Side-chain choices in a minibinder against a crossover junction endodeoxyribonuclease

A lone aspartate stands out among the arginines, leucines and glutamines on the helical face of this binding site, next to a stretch of chain containing two prolines. The target is a crossover junction endodeoxyribonuclease, or possibly one domain of it, from an unclassified member of the Caudoviricetes. All structures and binding outcomes described here come from computation, not measurement.

Target sequence: MTIEFTVPYPVRKSAWTKRYGFNAYWAGKKPCVRAADARDLEALVRLCLRQQGIPVRLFEKPVTISFWHNTRMDIDNHAAIEKMTVDAIKGWLLRNDDRRHYREKHSFFHDENYMRVVISDEA

Starting minibinder, 67 residues: NENRFEGDTIEELRRTIRVAKILIENYKERIKKAGGDKKERRKLVRYLRRVIRDLKILIAVYRRKIQ

Predicted structure:
């Protein structure tokens, strides 16, 4: 089974990287600001799942999750965004994010004006 | 309501509505700024109008859950 959804960037993509990028995560944000930012991104992800008609259906087999980004950040600086995205899909598509359920993560660049997320249990 | 996220608080619902409104305004801005090939622009605008419609429906659903 393969499921795909997209998460659009704001009109000003710098707002995405300034709020959710790895350096922003480590830039000494107060814990309450970091938590609010995480909740906002998680709400956005779940809203995208619902708007795109993605059913609540937990994968039974271990999954690979692939991300496509179009930002100026180095690929590894998307880790916080990816973590918050996985947290948002727990209980919707993913039972848990441990190694028994979530085996592989891949990160790519693309040229589209959104983040693409693909979840698959196919070898 | 048979929502998969049955533990949603009023705060979480209000956050989701706020996020949806921001997303609608972002898509409206993209429609205004849409340029390029006339055929591709028309496809993009049609798509974004559909997404805005869906988000407005979701906002209405979430508002009912708060009441």
């Amino acid at each position: 089974m393969t499921i795909e959804f997209t998460v659009p960037y704001p009109v000003r993509k710098s707002a995405w990287t300034k709020r959710y990028g790895f350096n922003a995560y480590w830039a000494g944000k107060k814990p309450c600001v970091r938590a609010a930012d995480a909740r906002d991104l998680e709400a956005l992800v779940r809203l995208c799942l619902r708007q795109q008609g993605i059913p609540v259906r937990l994968f039974e087999k271990p999954v690979t999750i692939s991300f496509w980004h179009n930002t100026r950040m180095d690929i590894d600086n998307h880790a916080a965004i990816e973590k918050m995205t996985v947290d948002a899909i727990k209980g919707w598509l993913l039972r848990n994010d441990d190694r028994r359920h979530y085996r592989e993560k891949h990160s790519f660049f693309h040229d589209e004006n959104y983040m693409r997320v693909v979840i698959s249990d196919e070898a | 309501n048979e929502n998969r996220f049955e533990g949603d608080t009023i705060e979480e619902l209000r956050r989701t509505i706020r996020v949806a409104k921001i997303l609608i305004e972002n898509y409206k801005e993209r429609i205004k700024k849409a340029g390029g090939d006339k055929k591709e622009r028309r496809k993009l605008v049609r798509y974004l109008r559909r997404v805005i419609r869906d988000l407005k429906i979701l906002i209405a659903v979430y508002r009912r859950k708060i009441q």

At the start, binder helix 2 runs across the site. Its R15 and R18 form salt bridges with that aspartate, target D40, its V19, A20 and L23 meet target L44, L47 and P8 respectively, and its R30 hydrogen-bonds to the backbone of target Y9. Binder helix 3 lies against target L47, R50 and Q51, while helix 1 places F5 against target R46 and W92. Each candidate is a mutation of the running best and is compared with it.

1. I10P, in binder helix 2, gives a better predicted binder. Neither isoleucine nor proline holds a steady contact with the target here. Elsewhere, binder N3 gains a backbone hydrogen bond to target R50 and contact with target P55, and binder F5 reaches target G91, while binder R15 loses its packing against target D40. Proline restricts the backbone, so it may act indirectly by positioning helix 1. This candidate becomes the running best.

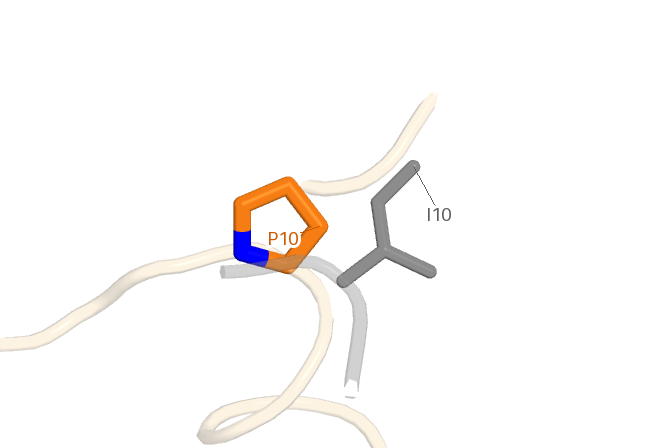
I10P has no target residue near enough to draw; in the close-ups, the old side chain is gray, the new one orange and any target residues blue. Throughout, dashed lines are the polar contacts of just the one model drawn; the discussion ignores those that don't recur across predictions.

2. With A20L, in helix 2, computed binding goes down sharply. The alanine rests against target L47, whereas the leucine candidate cannot be placed on the target with confidence. There are thus no new contacts to interpret, but a likely reading is that a space suited to a methyl group cannot take a much larger side chain. A20 stays.

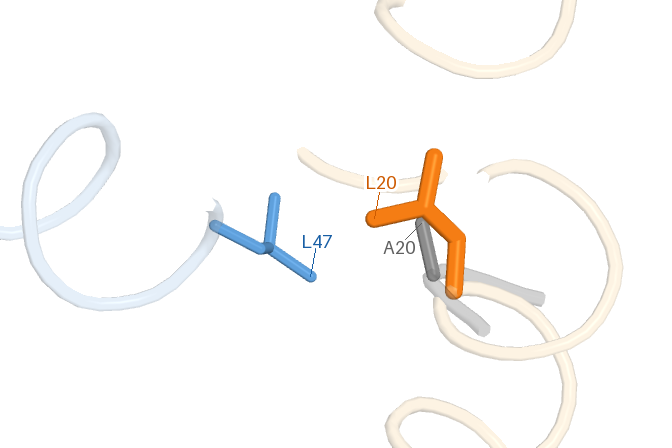
Binder mutation A20L is shown with target L47.

3. F5Q, in helix 1, is predicted to diminish binding greatly. The phenylalanine lies against target R46, G91 and W92, while glutamine finds no lasting partner. Binder N3 also lets go of target R50 and P55. A flexible, polar amide is probably a poor substitute for the ring's broad nonpolar surface, and F5 is retained.

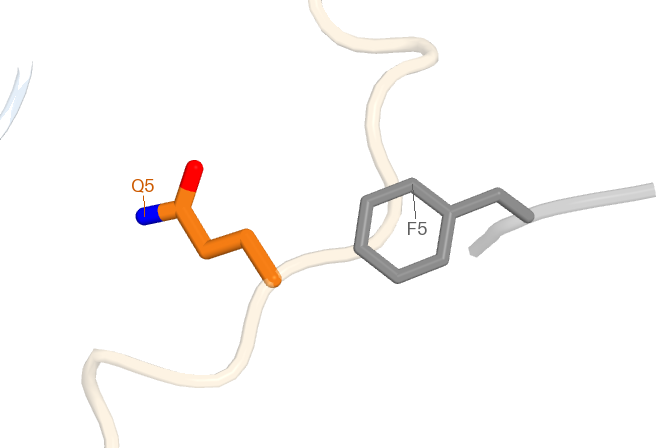
F5Q is shown with the old binder laid onto the new pose and no target residue within drawing range.

4. V19K, in helix 2, makes a poorer predicted binder. Valine touches target L44; lysine instead meets target A43 and forms a salt bridge with target D40, and the binder shifts. The new charge pair apparently does not make up for removing a compact hydrophobic group from beside the leucine. The running best keeps its valine.

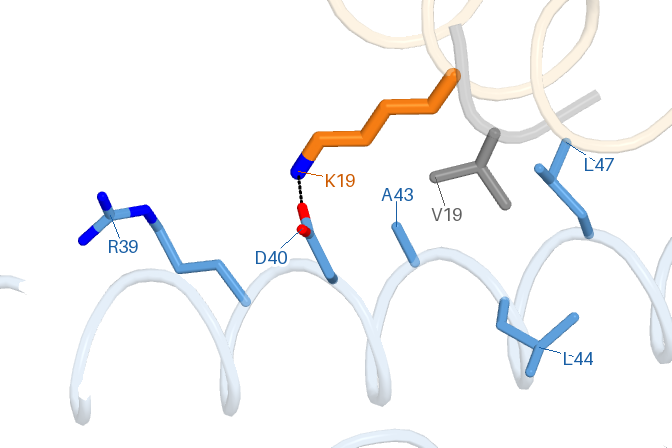
V19K appears among target R39, D40, A43, L44 and L47.

5. I22R, also in helix 2, is predicted to boost binding. Isoleucine has no stable target contact, and the arginine ends up near target R19, a pairing of like charges that cannot itself explain the gain. The pose shifts, however: binder V19 adds contacts with target A43 and L47, binder F5 moves from target R46 to target R50, and binder N3 releases target R50 and P55. Fuller packing around V19 may be the benefit. The running best now carries I10P/I22R.

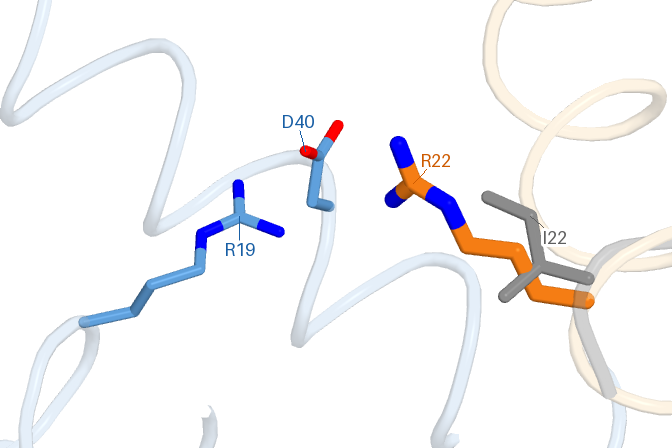
I22R is drawn with target R19 and D40.

6. V19A yields a much poorer predicted binder. In the running best, this valine spans target A43, L44 and L47, whereas alanine reaches only L44. Farther along helix 2, binder R30 loses its hydrogen bond to the target Y9 backbone. Together with the lysine result, this suggests that position 19 needs both nonpolar character and enough bulk to cover the patch. The mutation is dropped.

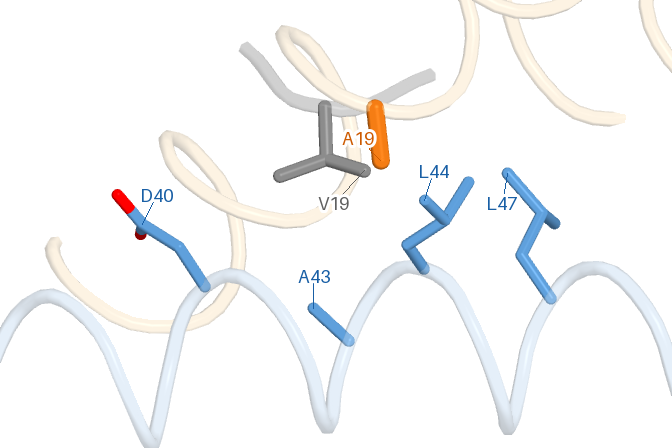
V19A is shown facing target D40, A43, L44 and L47.

7. For V51T, in helix 3, computed binding goes down steeply. Both side chains sit against target Q51, and threonine even adds a hydrogen bond to it, while binder D54 stops packing against target R50. These modest changes hardly explain so large a loss. One possibility is that the hydroxyl costs more to pull out of water than its hydrogen bond repays. V51 remains.

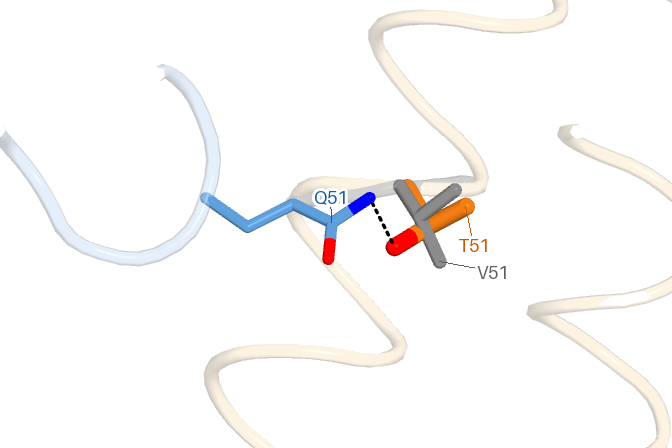
V51T is pictured beside target Q51.

8. N1S, at the binder's amino terminus, is predicted to diminish binding. Asparagine only grazes target R50, and serine makes no persistent contact. The binder shifts, so that its F5 leaves target R50 and its T16 and V19 give way to A20 and L55 against target L47. The loss may come from this rearrangement more than from the faint terminal contact. The candidate is set aside.

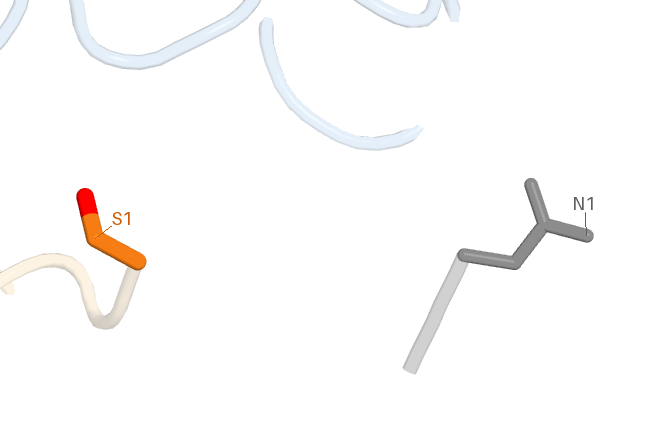
N1S is shown with the old binder superimposed on the new pose and no target residue close enough to include.

9. R30K, in helix 2, produces a poorer predicted binder. Arginine lies against target P8 and N113 and hydrogen-bonds to the backbones of target Y9 and N113. In a shifted pose, lysine keeps the Y9 bond and touches target V11, but gives up P8 and N113. Positive charge alone seems insufficient, since the broad guanidinium group can link two target loops in a way the amine does not. R30 is kept.

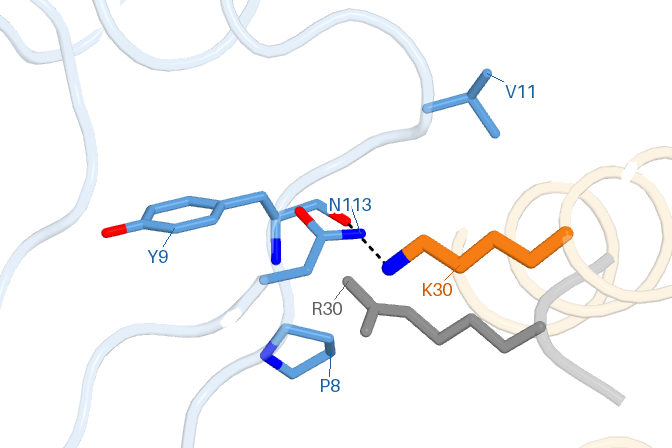
R30K is drawn with target P8, Y9, V11 and N113.

10. R18K, in helix 2, leaves computed binding about the same. Lysine forms a salt bridge with target D40 just as arginine does. In contrast to position 30, this position appears to be served by either long, positively charged side chain. With no clear gain, the running best keeps R18.

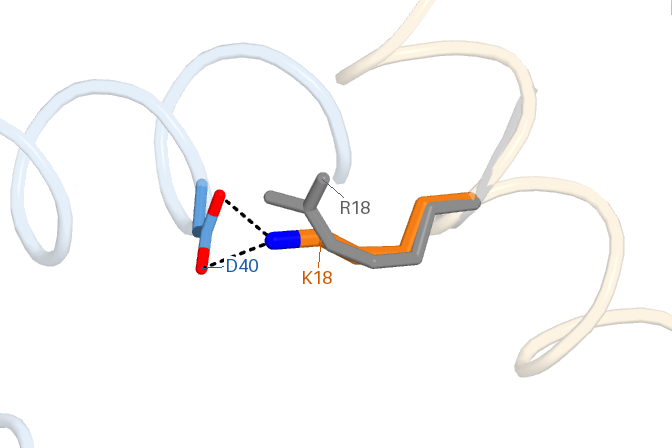
R18K appears next to target D40.

11. With R4L, in helix 1, computed binding goes down. Arginine brushes target R50 and W92, and leucine makes similarly faint contact with target V56. As the pose moves, binder F5 trades target R50 for R46, G91 and W92, while binder V19 and L23 lose target L47 and L44 respectively. Looser packing along helix 2 is a plausible cause, and the mutation is not adopted.

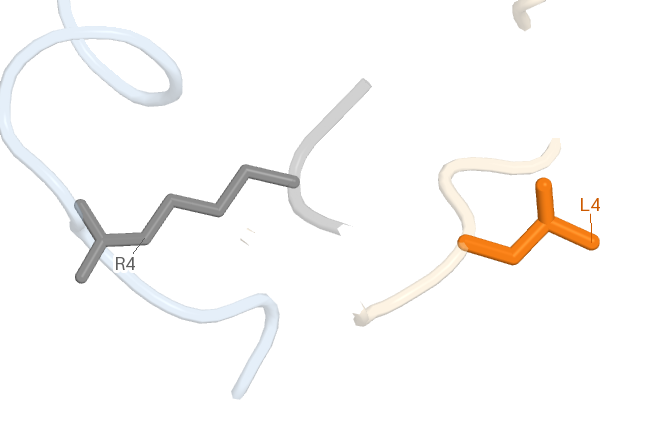
R4L is shown with the old binder overlaid on the new pose and no target residue near enough to draw.

12. R15D, in helix 2, is predicted to diminish binding severely. Arginine lies against target R39 and D40 and forms a salt bridge with D40, despite the like charge on R39. Aspartate pairs with R39 instead, and contacts farther away lapse, including binder V19 with target L47. Placing a carboxylate near D40 and giving up the arginine's packing probably outweighs the new pairing. R15 stays.

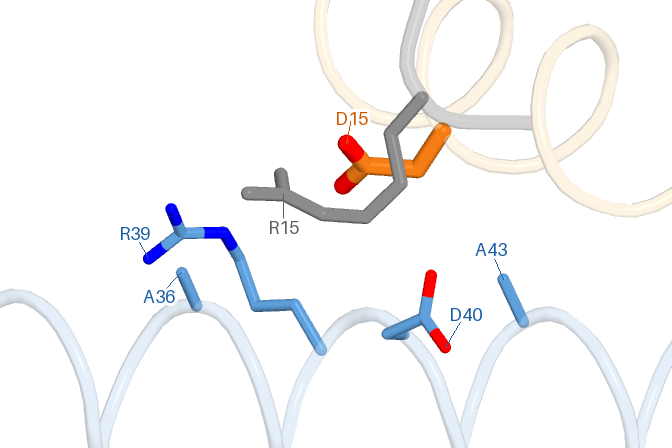
R15D is pictured with target A36, R39, D40 and A43.

13. The R30Y candidate is a poorer predicted binder. Tyrosine hydrogen-bonds to the backbones of target Y9 and P10, touches target V11, and both contacts and hydrogen-bonds to target N113. It lacks the arginine's contact with target P8 and its bond to the N113 backbone, as lysine does, which suggests that those particular interactions matter. Binder Y47 also parts from target Q51 and Q52. The arginine is retained.

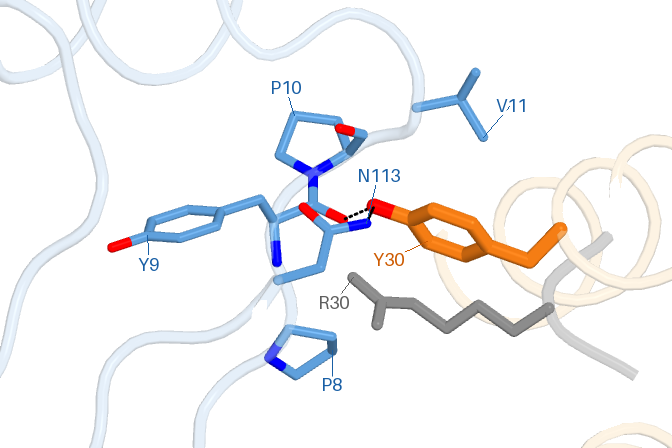
R30Y is shown among target P8, Y9, P10, V11 and N113.

14. N1I sends computed binding down. Like serine, isoleucine loses the asparagine's light touch on target R50, and the pose shifts. Again binder F5 leaves target R50 and binder V19 leaves target L47; here binder R18 also loses its salt bridge with target D40. Because polar and nonpolar replacements fare alike, asparagine may help to set the pose, although its own contact does not show how. N1 remains.

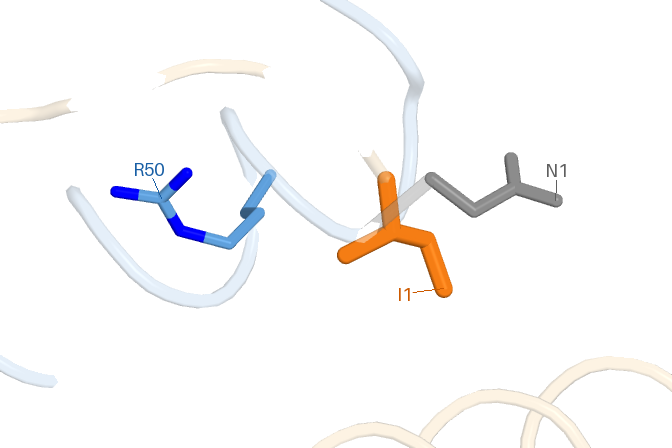
N1I is drawn with target R50, with the old binder laid onto the new pose.

15. L23M, in helix 2, makes a far poorer predicted binder. Leucine fits against target P8 and L44, and methionine keeps both while extending to target L47. Its neighbors lose out, as binder V19 separates from target A43 and L47 and binder N26 loses its hydrogen bond to the target Y9 backbone. The longer, unbranched chain may disturb how the helix sits. The candidate is discarded.

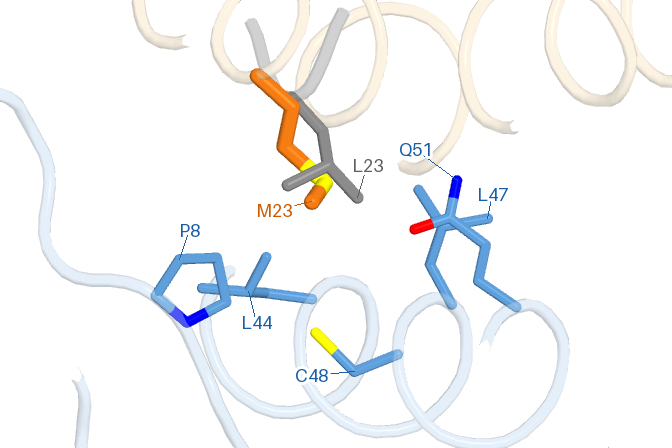
L23M appears with target P8, L44, L47, C48 and Q51.

16. For N26G, in helix 2, computed binding goes down by a wide margin. Asparagine hydrogen-bonds to the target Y9 backbone and rests on target V11, whereas glycine merely skims target P8 and Y9. Binder R30, one turn away, also loses its bonds to the backbones of target Y9 and N113. The two side chains seem to work together, and glycine may loosen the helix as well. N26 is kept.

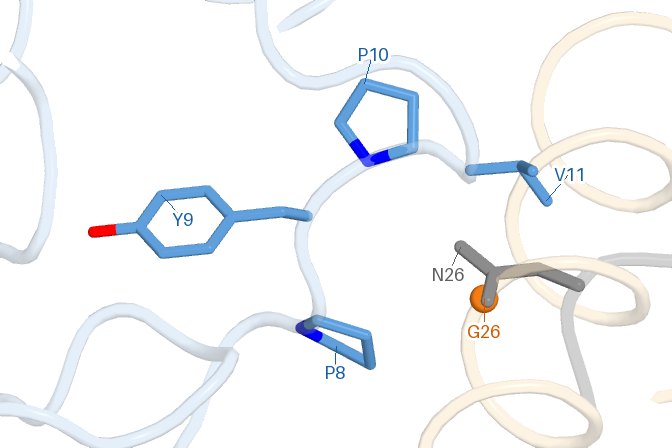
N26G is shown alongside target P8, Y9, P10 and V11.

17. R50H, in binder helix 3, is predicted to leave binding essentially unchanged. Histidine reproduces what the arginine does, lying against target Q51 and hydrogen-bonding to its backbone. Since histidine is mostly neutral at physiological pH, this contact probably does not depend on a full positive charge. The running best is unchanged.

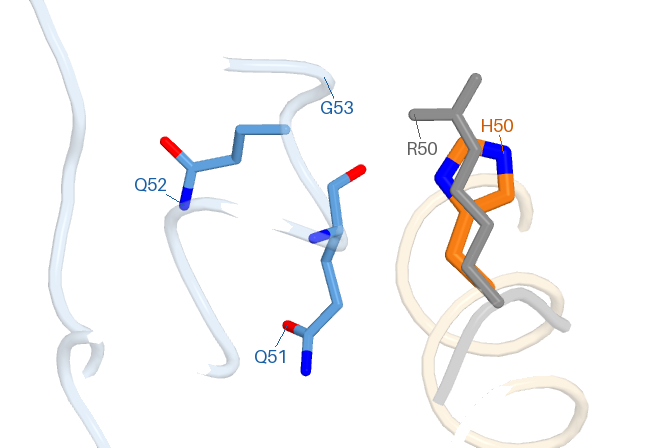
Binder mutation R50H is drawn with target Q51, Q52 and G53.

18. R50Q, at the same binder position, gives a poorer predicted binder. Glutamine can donate hydrogen bonds, yet it keeps neither the bond to the target Q51 backbone nor any other steady contact. Binder T16 and V19 also come away from target L47. Read alongside the histidine result, this suggests that holding on to Q51 is what counts. Binder R50 stays.

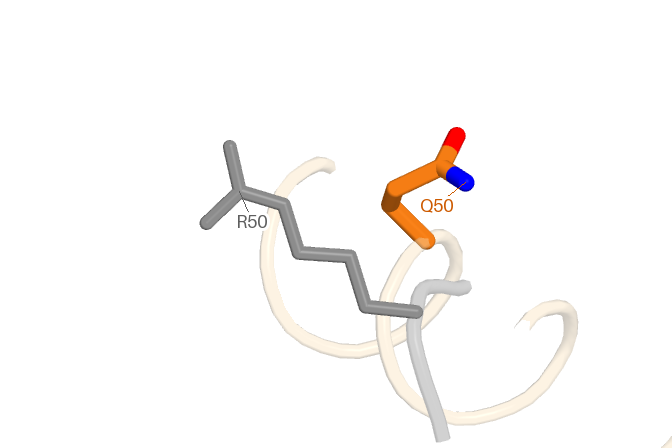
Binder mutation R50Q is shown with the old binder placed on the new pose and no target residue in drawing range.

19. F5L is predicted to diminish binding. In the running best, the phenylalanine lies against target R50; leucine settles against target G91 and W92 instead. The pose shifts, drawing binder T16 and V19 off target L47 and binder R30 off target P8. As neither glutamine nor leucine matches phenylalanine, the flat aromatic ring may matter beyond its hydrophobicity. The mutation is not carried forward.

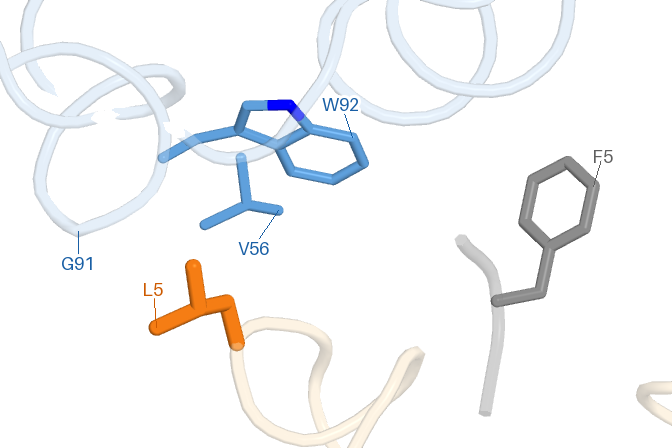
F5L is pictured with target V56, G91 and W92, with the old binder overlaid on the new pose.

The best design overall is candidate 5, I10P/I22R. It is a better predicted binder than the starting design, and its interface is modelled with confidence.

Final sequence: NENRFEGDTPEELRRTIRVAKRLIENYKERIKKAGGDKKERRKLVRYLRRVIRDLKILIAVYRRKIQ

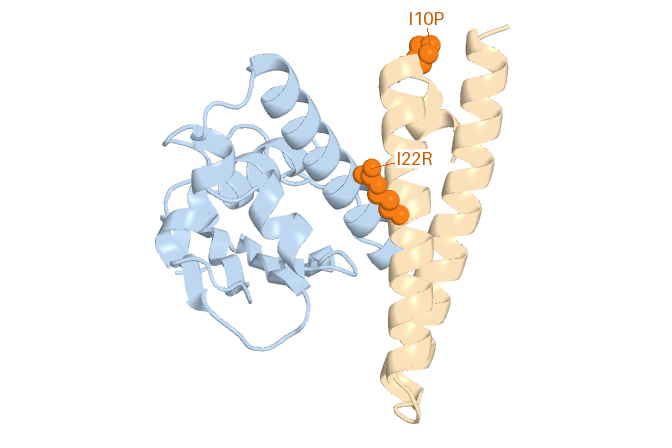
The whole final complex is shown with the target in pale blue, the binder in pale orange and the side chains that differ from the start as orange spheres.

For this target, the predictions favor an interface carried mainly by binder helix 2. At one end, they favor positive side chains facing target D40: arginine at position 15, and arginine or lysine at 18. In the middle, they favor closely fitted nonpolar residues against target P8, A43, L44 and L47, with valine at 19, a small alanine at 20 and leucine at 23. At the far end, they favor binder N26 and R30, which hydrogen-bond to the target backbone at Y9 and, for the arginine, at N113.

On the flanks, the predictions favor an aromatic ring at binder position 5 and, facing target Q51, a nonpolar valine at binder position 51 with arginine or histidine at 50. They also prefer binder P10 and R22 and the original N1 and R4, all of which seem to act indirectly through how the binder sits.

The changes to avoid, by the same predictions, are a negative charge at binder position 15, a smaller or charged residue at 19, added bulk at 20, a longer chain at 23, glycine at 26, lysine or tyrosine at 30, and a hydroxyl at 51. A new salt bridge or hydrogen bond is not enough to raise computed binding here, so each mutation is best judged by what happens to the contacts around it as well as its own.